Researcher: Which surface of the target, the damage-inducible protein CinA from Alphaproteobacteria, does this 63-residue minibinder cover?

The target sequence is MTASTHDTRATLAEDVLSLARDNNINLVTAESCTGGLIIAALTDIAGSSDVVDRGFITYSNAAKTAMLNVPADMIADHGAVSKDVAMAMAEGACQNADHTDNSGIAAVAVTGIAGPAGGTPQKPVGTVWFGLHIQYQGSSKTLSWVEHFKGDRDDIRQATVHSALTQLKTQITALTP

The starting binder is MTEEQLREAVRLALENNDPTDGGARFFTEYDSSLPGPRYWIVDPDGREYDVDDDIRLRPRRRR

Structure prediction before any mutation:
Amino acid sequence: MTASTHDTRATLAEDVLSLARDNNINLVTAESCTGGLIIAALTDIAGSSDVVDRGFITYSNAAKTAMLNVPADMIADHGAVSKDVAMAMAEGACQNADHTDNSGIAAVAVTGIAGPAGGTPQKPVGTVWFGLHIQYQGSSKTLSWVEHFKGDRDDIRQATVHSALTQLKTQITALTP
Amino acid sequence: MTEEQLREAVRLALENNDPTDGGARFFTEYDSSLPGPRYWIVDPDGREYDVDDDIRLRPRRRR
């Protein structure tokens, strides 16, 4: 493969960092199936420490509860790969990284089935739920979406990074009409 | 994917069920300034539709 996909990810990461910097927003990730690939994409860019605060790698269900305050019964009721859990992960990431200054904060959360095993008919391999929570100038917004990626485990994980960065860019862009 | 299939996918997603076919992507947004959530869906061809309270699909406006 040419370097097109990798170049696009680097361009997205640069854009997200620049938008966050311009809007005084700290960036946080809450990652399950990606294992830290999202925060790594951001920190690959020199100067990222201006706006990147932390990544929570909550690979187990217990870690989601312990680190991000995701209710254990929510995981039991809906599964870890679900709308409600993805939203709670993003909100929890902001809560547990919150600062007392006037800066905004944006967290993207991912929980999914990268495979090759673990899928069900309702949530086949490639199913990834996302949460994104932004606190900005006294307001807050939580977004959730689902993707159904194709390919092997690496393809699914890389596509997850791409979708997370794309929505971070879109949502931060929307803060400045 | 037909409009009826897209509406069923939205209904299932609102009930915390995933759509099982069609490749549509469902979005939910909560905004502290609004009284309730907003929904939109992107069909497999990339077309975006706002979803109203009656699960009707309207082309999503660009600003």
């Amino acid at each position: 493969m040419t370097a097109s996909t990798h170049d696009t990810r680097a361009t997205l990461a640069e854009d997200v960092l620049s938008l966050a910097r311009d809007n005084n927003i700290n960036l946080v990730t809450a990652e399950s199936c990606t294992g830290g690939l999202i925060i790594a994409a951001l920190t690959d860019i020199a100067g990222s420490s201006d706006v990147v605060d932390r990544g929570f790698i909550t690979y187990s269900n217990a870690a989601k509860t312990a680190m991000l305050n995701v209710p254990a019964d929510m995981i039991a009721d809906h599964g870890a790969v679900s709308k409600d859990v993805a939203m709670a992960m993003a909100e929890g990431a902001c809560q547990n990284a919150d600062h007392t200054d006037n800066s905004g904060i944006a967290a993207v959360a991912v929980t999914g089935i990268a495979g090759p095993a673990g899928g069900t008919p309702q949530k086949p391999v490639g199913t990834v739920w996302f949460g994104l929570h932004i606190q900005y100038q006294g307001s807050s917004k939580t977004l959730s979406w689902v993707e159904h990626f194709k390919g092997d485990r690496d393809d699914i994980r890389q596509a997850t990074v791409h979708s997370a960065l794309t929505q971070l860019k879109t949502q931060i862009t929307a803060l400045t009409p | 994917m037909t409009e009826e299939q897209l509406r069923e996918a939205v209904r299932l997603a609102l009930e915390n069920n995933d759509p099982t076919d069609g490749g549509a992507r469902f979005f939910t947004e909560y905004d502290s300034s609004l009284p309730g959530p907003r929904y939109w869906i992107v069909d497999p061809d990339g077309r975006e539709y706002d979803v109203d309270d009656d699960i009707r699909l309207r082309p999503r406006r660009r600003r």

Modeller: It covers an exposed strand and the side chains around it. The binder's first strand pairs with that target strand through backbone hydrogen bonds. All structures and binding outcomes here are computed, not measured.

Researcher: In the first trial, does methionine in place of the binder's Phe27 bind better or worse than the start?

Modeller: Worse; predicted binding drops. Phe27, on the first strand, rests against the target's Leu143 and Trp145, while the variant has no reliable placement. A flexible chain probably fits that patch less well than a flat ring.

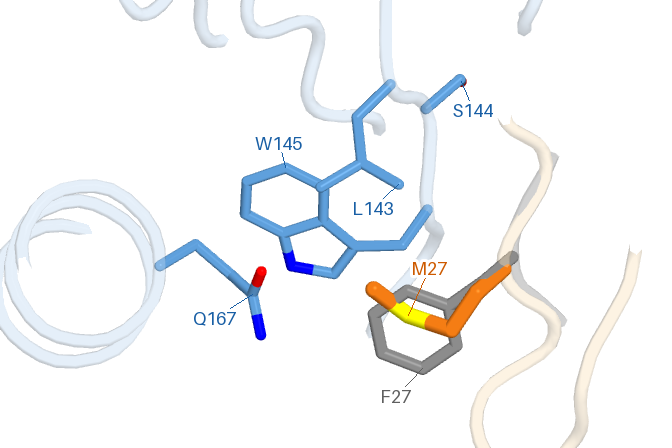
Methionine (orange) in place of Phe27 (gray), with target residues Leu143, Ser144, Trp145 and Gln167 in blue. Here and below, any dashes link polar atoms that lie close in one sampled model; the text counts only contacts that most of the models share.

Researcher: What verdict would you give glutamate in place of Asp18?

Modeller: Unfavourable; modelled binding goes down. This loop aspartate lies against the target's Trp129, and with glutamate the binder's position becomes uncertain. The charge is unchanged, so the extra length is the likely problem.

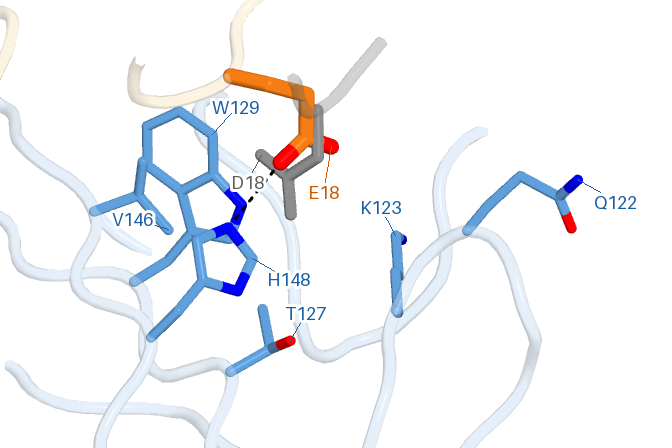
Glutamate in place of Asp18, with target residues including Trp129, Val146 and His148.

Researcher: Would I regret ordering phenylalanine in place of Tyr30?

Modeller: Not really; predicted binding is about the same, so tyrosine stays. Both strand residues contact the target's Met87 and make a backbone hydrogen bond with its Thr142, suggesting the hydroxyl adds little.

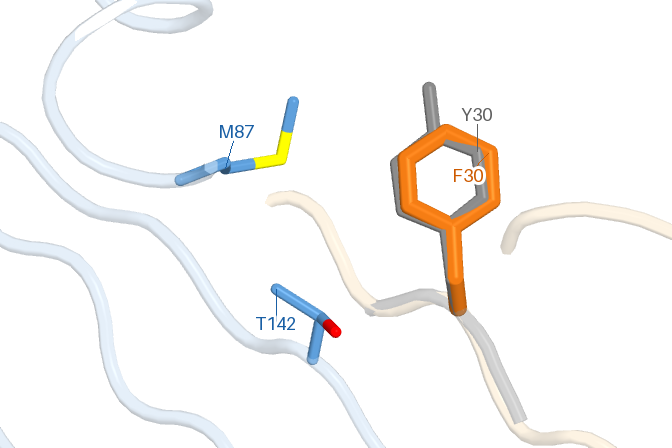
Phenylalanine in place of Tyr30, beside the target's Met87 and Thr142.

Researcher: Is tyrosine in place of Ala24 better or worse than the running best?

Modeller: Neither, by prediction, and it is not kept. The loop alanine grazes the target's His148, while tyrosine finds no lasting partner. Binder Phe27 gains contact with target Gln167, without evident benefit.

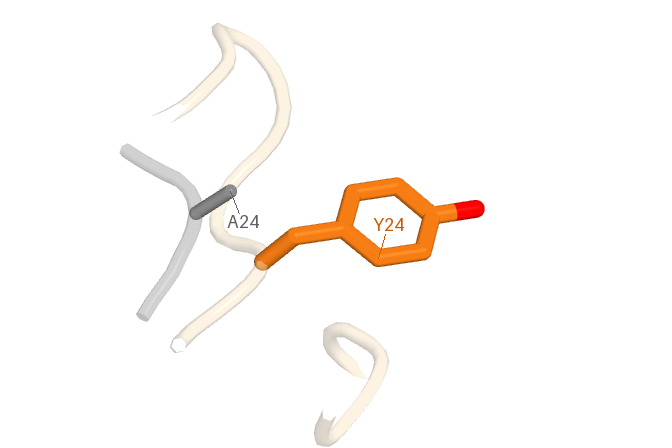
Tyrosine in place of Ala24, with no target residue close enough to show.

Researcher: What is the verdict on arginine in place of Thr28?

Modeller: Unfavourable; computed binding falls. Thr28 pairs its backbone with the target's Ser144, and the variant has no dependable docking. Threonine's short, branched side chain favours strands, which may help hold that pairing.

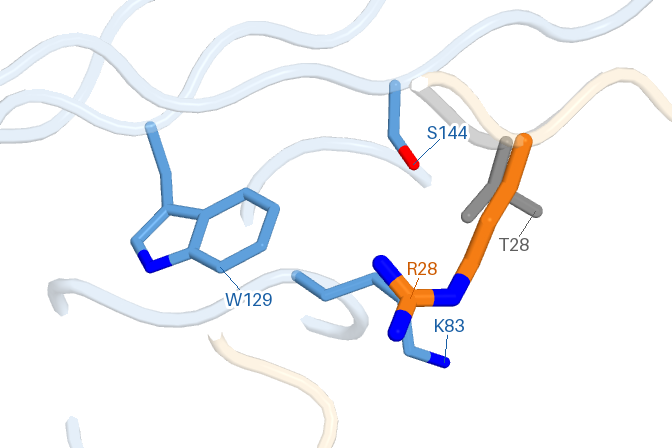
Arginine in place of Thr28, with the target's Lys83, Trp129 and Ser144.

Researcher: Is methionine in place of Ala13 a substitution I'd regret?

Modeller: No, it improves predicted binding and becomes the running best. Alanine, on the first helix, only brushes the target's Lys83, whereas methionine reaches its Trp129. Binder Phe26 also gains a backbone hydrogen bond with target Val146. The longer nonpolar chain plausibly helps by covering the tryptophan ring.

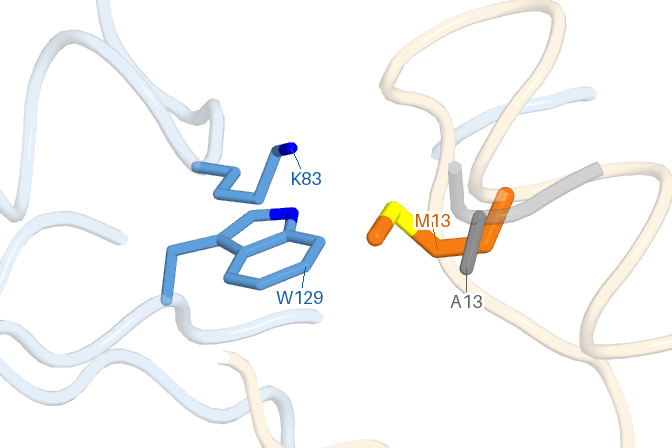
Methionine in place of Ala13, near the target's Lys83 and Trp129.

Researcher: With Met13 carried forward, is phenylalanine in place of Leu6 better or worse?

Modeller: Worse; expected binding drops. Neither residue at this helix position holds a target contact. Elsewhere, binder Asp18 and Phe27 gain contacts, while Pro19 loses target Lys123 and Phe26 loses its backbone bond. These mixed changes give no clear explanation.

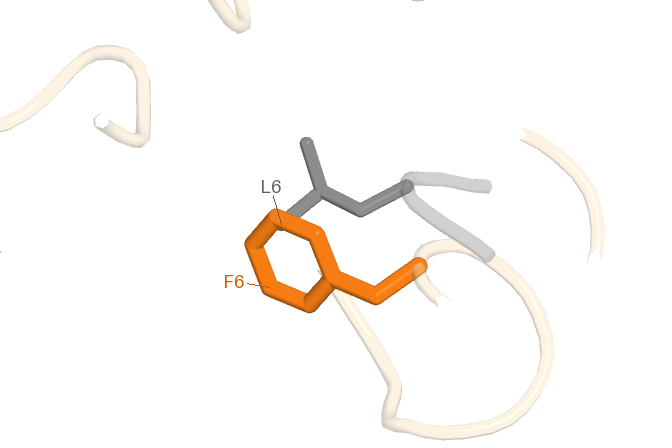
Phenylalanine in place of Leu6, with no target residue near enough to draw.

Researcher: How would you judge glutamate in place of Arg25?

Modeller: Strongly unfavourable; predicted binding falls sharply. Arg25, on the first strand, lies along the target's Glu147 and forms a salt bridge with it. The variant cannot be placed with confidence, probably because two negative charges would now face each other.

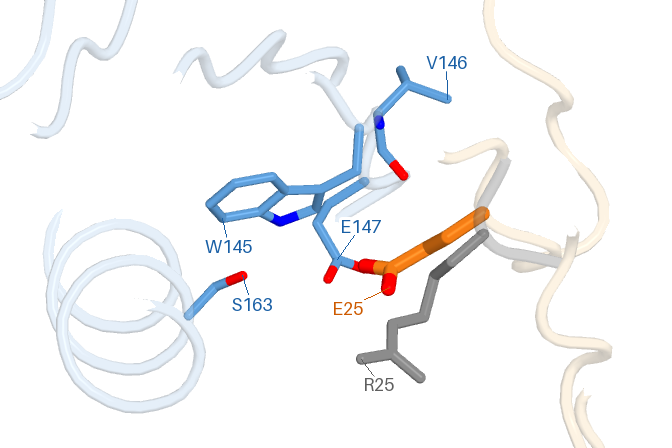
Glutamate in place of Arg25, overlaid on the earlier design's pose, with the target's Trp145, Val146, Glu147 and Ser163.

Researcher: Would I regret histidine in place of Ser32?

Modeller: Probably; modelled binding gets worse. Both loop residues pair backbones with the target's Ser140, but serine makes a further hydrogen bond to that backbone, where histidine simply leans on the residue. The small hydroxyl seems more useful than added bulk.

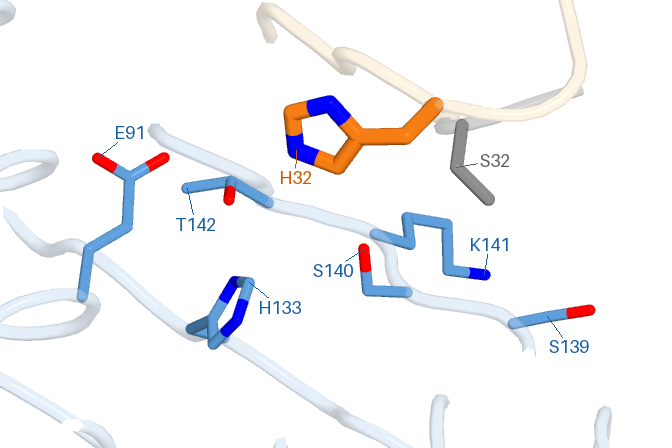
Histidine in place of Ser32, with target residues including Ser139, Ser140 and Lys141.

Researcher: Does histidine in place of Ala24 bind better or worse?

Modeller: Neither; the prediction is about level, and alanine stays. Histidine gives up alanine's faint contact with the target's Val146 and His148. Binder Asn16 and Asp18 gain contacts as Pro19 and Phe26 lose theirs. As with tyrosine, a larger side chain finds nothing to hold.

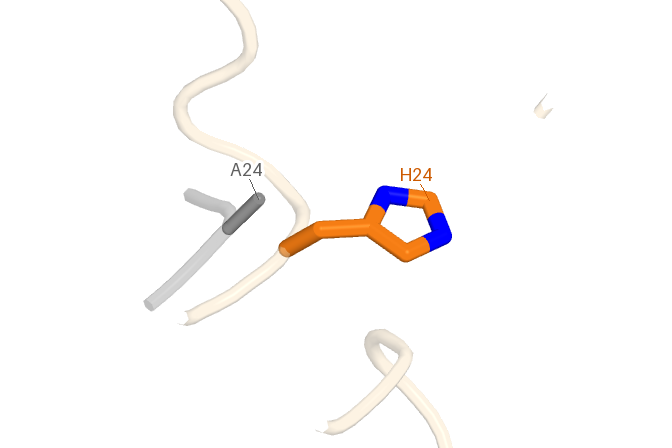
Histidine in place of Ala24, with no target residue within drawing range.

Researcher: What verdict does histidine in place of Thr28 get?

Modeller: Very unfavourable; computed binding goes far down. No trustworthy arrangement remains to show the pairing with target Ser144. Arginine and histidine are both larger than threonine and lack its branch near the backbone, so crowding or weaker strand preference could explain both.

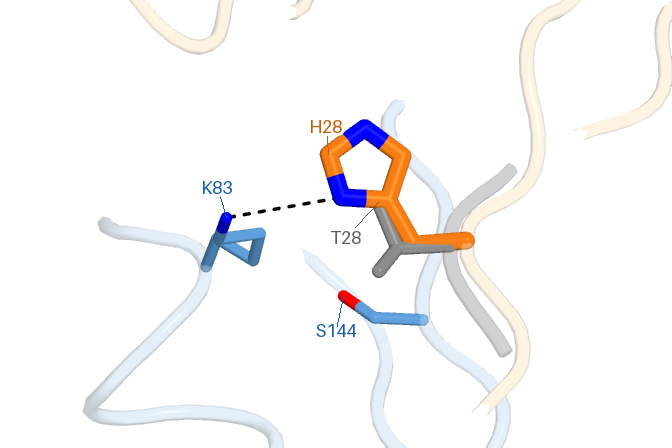
Histidine in place of Thr28, beside the target's Lys83 and Ser144.

Researcher: Is leucine in place of Phe27 an order I'd regret?

Modeller: Very probably; predicted binding is far worse. The ring that meets the target's Leu143 and Trp145 is gone, and the docking becomes uncertain. Together with methionine, this suggests that being hydrophobic is not enough here.

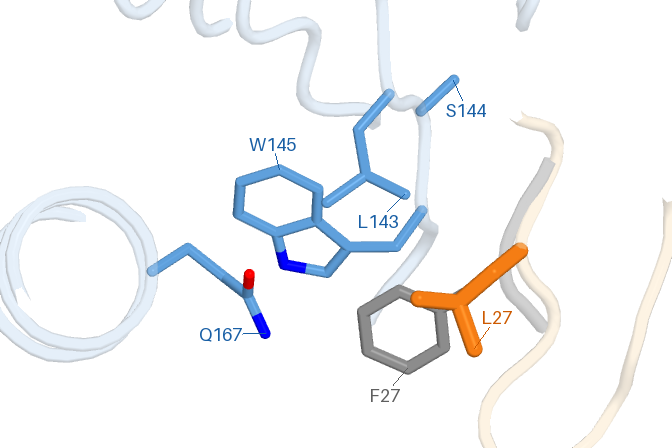
Leucine in place of Phe27, with the target's Leu143, Ser144, Trp145 and Gln167.

Researcher: How does tyrosine in place of Phe26 compare with the running best?

Modeller: About the same in predicted binding, so it is not kept. This strand position loses its backbone bond to target Val146 and only skims the surface. Binder Met13 leaves target Trp129 and Arg25 loses its salt bridge, but binder Asp18 and Pro19 settle against that tryptophan, perhaps compensating.

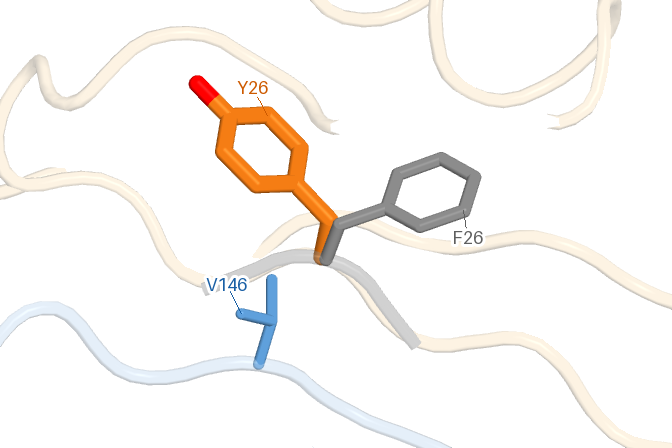
Tyrosine in place of Phe26, near the target's Val146.

Researcher: What is your verdict on glutamate in place of Tyr30?

Modeller: Unfavourable; modelled binding declines. Contacts with the target's Met87 and Thr142 persist, but the new negative charge sits near its Glu91, and binder Pro19 loses target Lys123. Repulsion and loss of the ring are both plausible causes, since uncharged phenylalanine is tolerated.

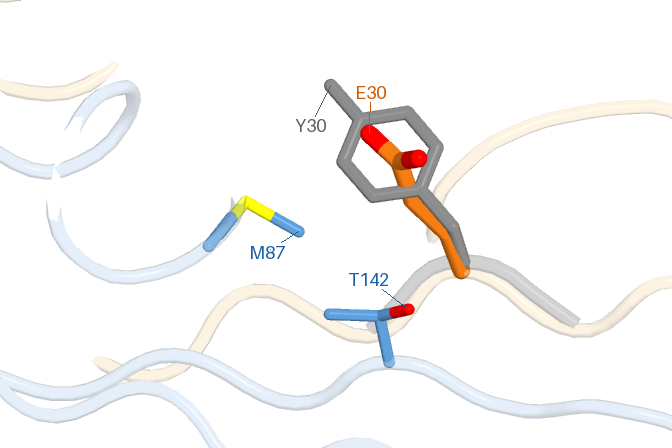
Glutamate in place of Tyr30, with the target's Met87 and Thr142.

Researcher: Would I regret ordering isoleucine in place of Phe26?

Modeller: Probably; expected binding weakens. The backbone bond to target Val146 gives way to glancing contact, and binder Pro19 leaves target Lys123. Tyrosine loses these too without penalty, so the difference may lie in the aromatic ring or in that variant's compensating contacts.

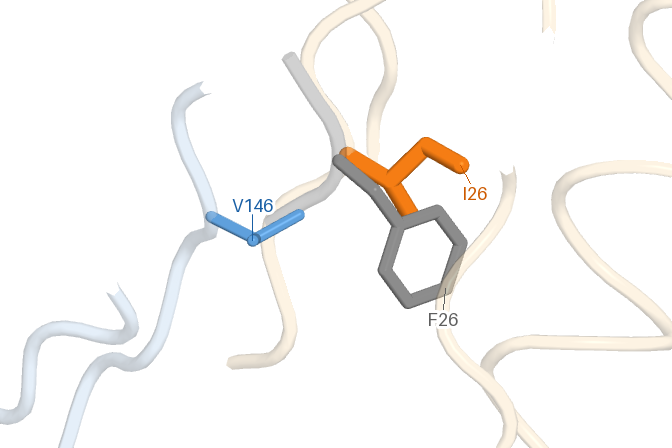
Isoleucine in place of Phe26, beside the target's Val146.

Researcher: Is aspartate in place of Glu29 better or worse?

Modeller: Worse; predicted binding drops. Glu29 extends from the first strand to form a salt bridge with the target's Lys141, and the variant has no convincing placement. Aspartate keeps the charge but may be too short to reach.

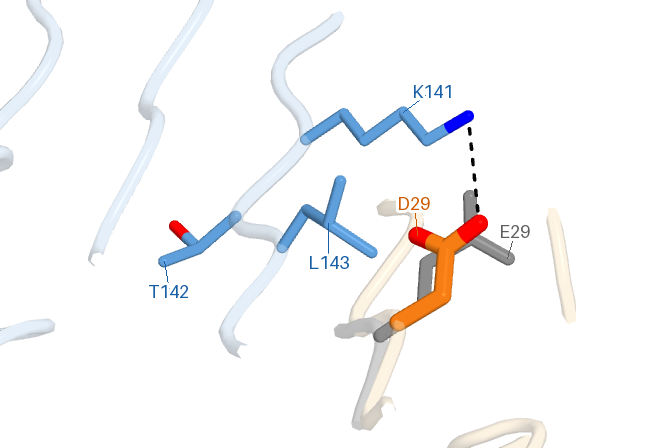
Aspartate in place of Glu29, with the target's Lys141, Thr142 and Leu143.

Researcher: What verdict would you give valine in place of Ala9?

Modeller: Highly favourable; predicted binding rises greatly, making this the running best. Neither residue at this first-helix position holds a target contact, but the binder shifts. Its Asp18 hydrogen-bonds to target His148, and its Thr20 meets target Pro124 and His148, while Pro19's contact and Phe26's backbone bond disappear. The effect looks indirect, perhaps through altered packing within the binder.

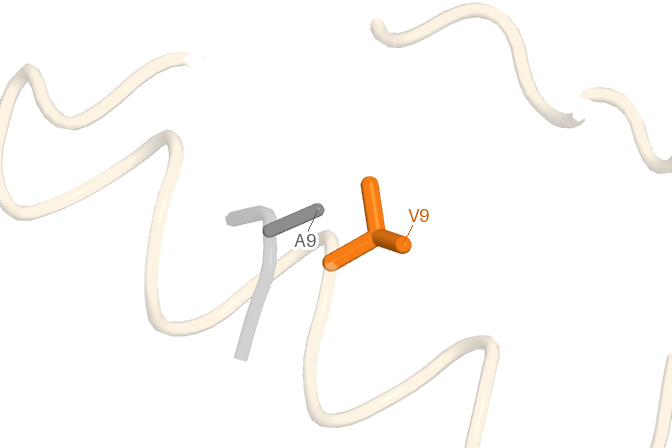
Valine in place of Ala9, with no target residue close enough to appear.

Researcher: Which design is best overall?

Modeller: The one with valine in place of Ala9 and methionine in place of Ala13. Its interface is modelled with confidence, and it is predicted to bind far better than the start.

Its sequence is MTEEQLREVVRLMLENNDPTDGGARFFTEYDSSLPGPRYWIVDPDGREYDVDDDIRLRPRRRR

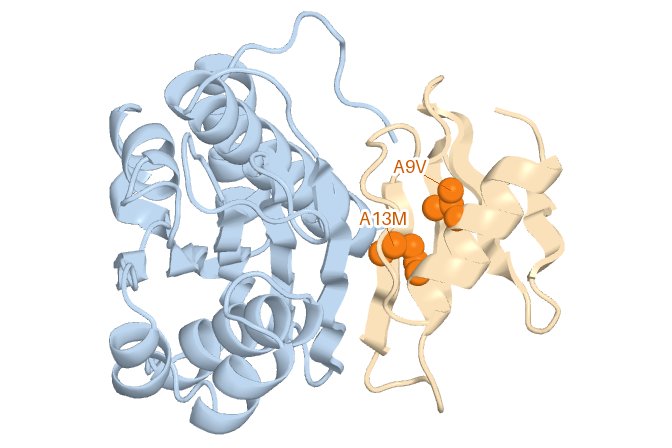
The whole final complex, with the target pale blue, the binder pale orange, and the binder's Val9 and Met13 side chains as orange spheres.

Researcher: What does this target want from a binder?

Modeller: The predictions favour backbone pairing from binder Thr28, Tyr30 and Ser32 to target Ser144, Thr142 and Ser140. Along that stretch of the binder, they prefer compact threonine at 28, an uncharged ring at 30 and a small hydroxyl at 32. Phe27 supplies an aromatic face for target Leu143 and Trp145, flanked by long, complementary charges: Arg25 for target Glu147 and Glu29 for target Lys141.

Beyond the strand, they favour methionine at 13 reaching target Trp129, short aspartate at 18 by target His148, and valine at 9, though added bulk at 6 is unfavourable. Enlarging position 24 brings no predicted gain. The substitutions to avoid are those that remove the rings at 26 or 27, enlarge 28 or 32, shorten 29, or put negative charge at 25 or 30, near the target's glutamates.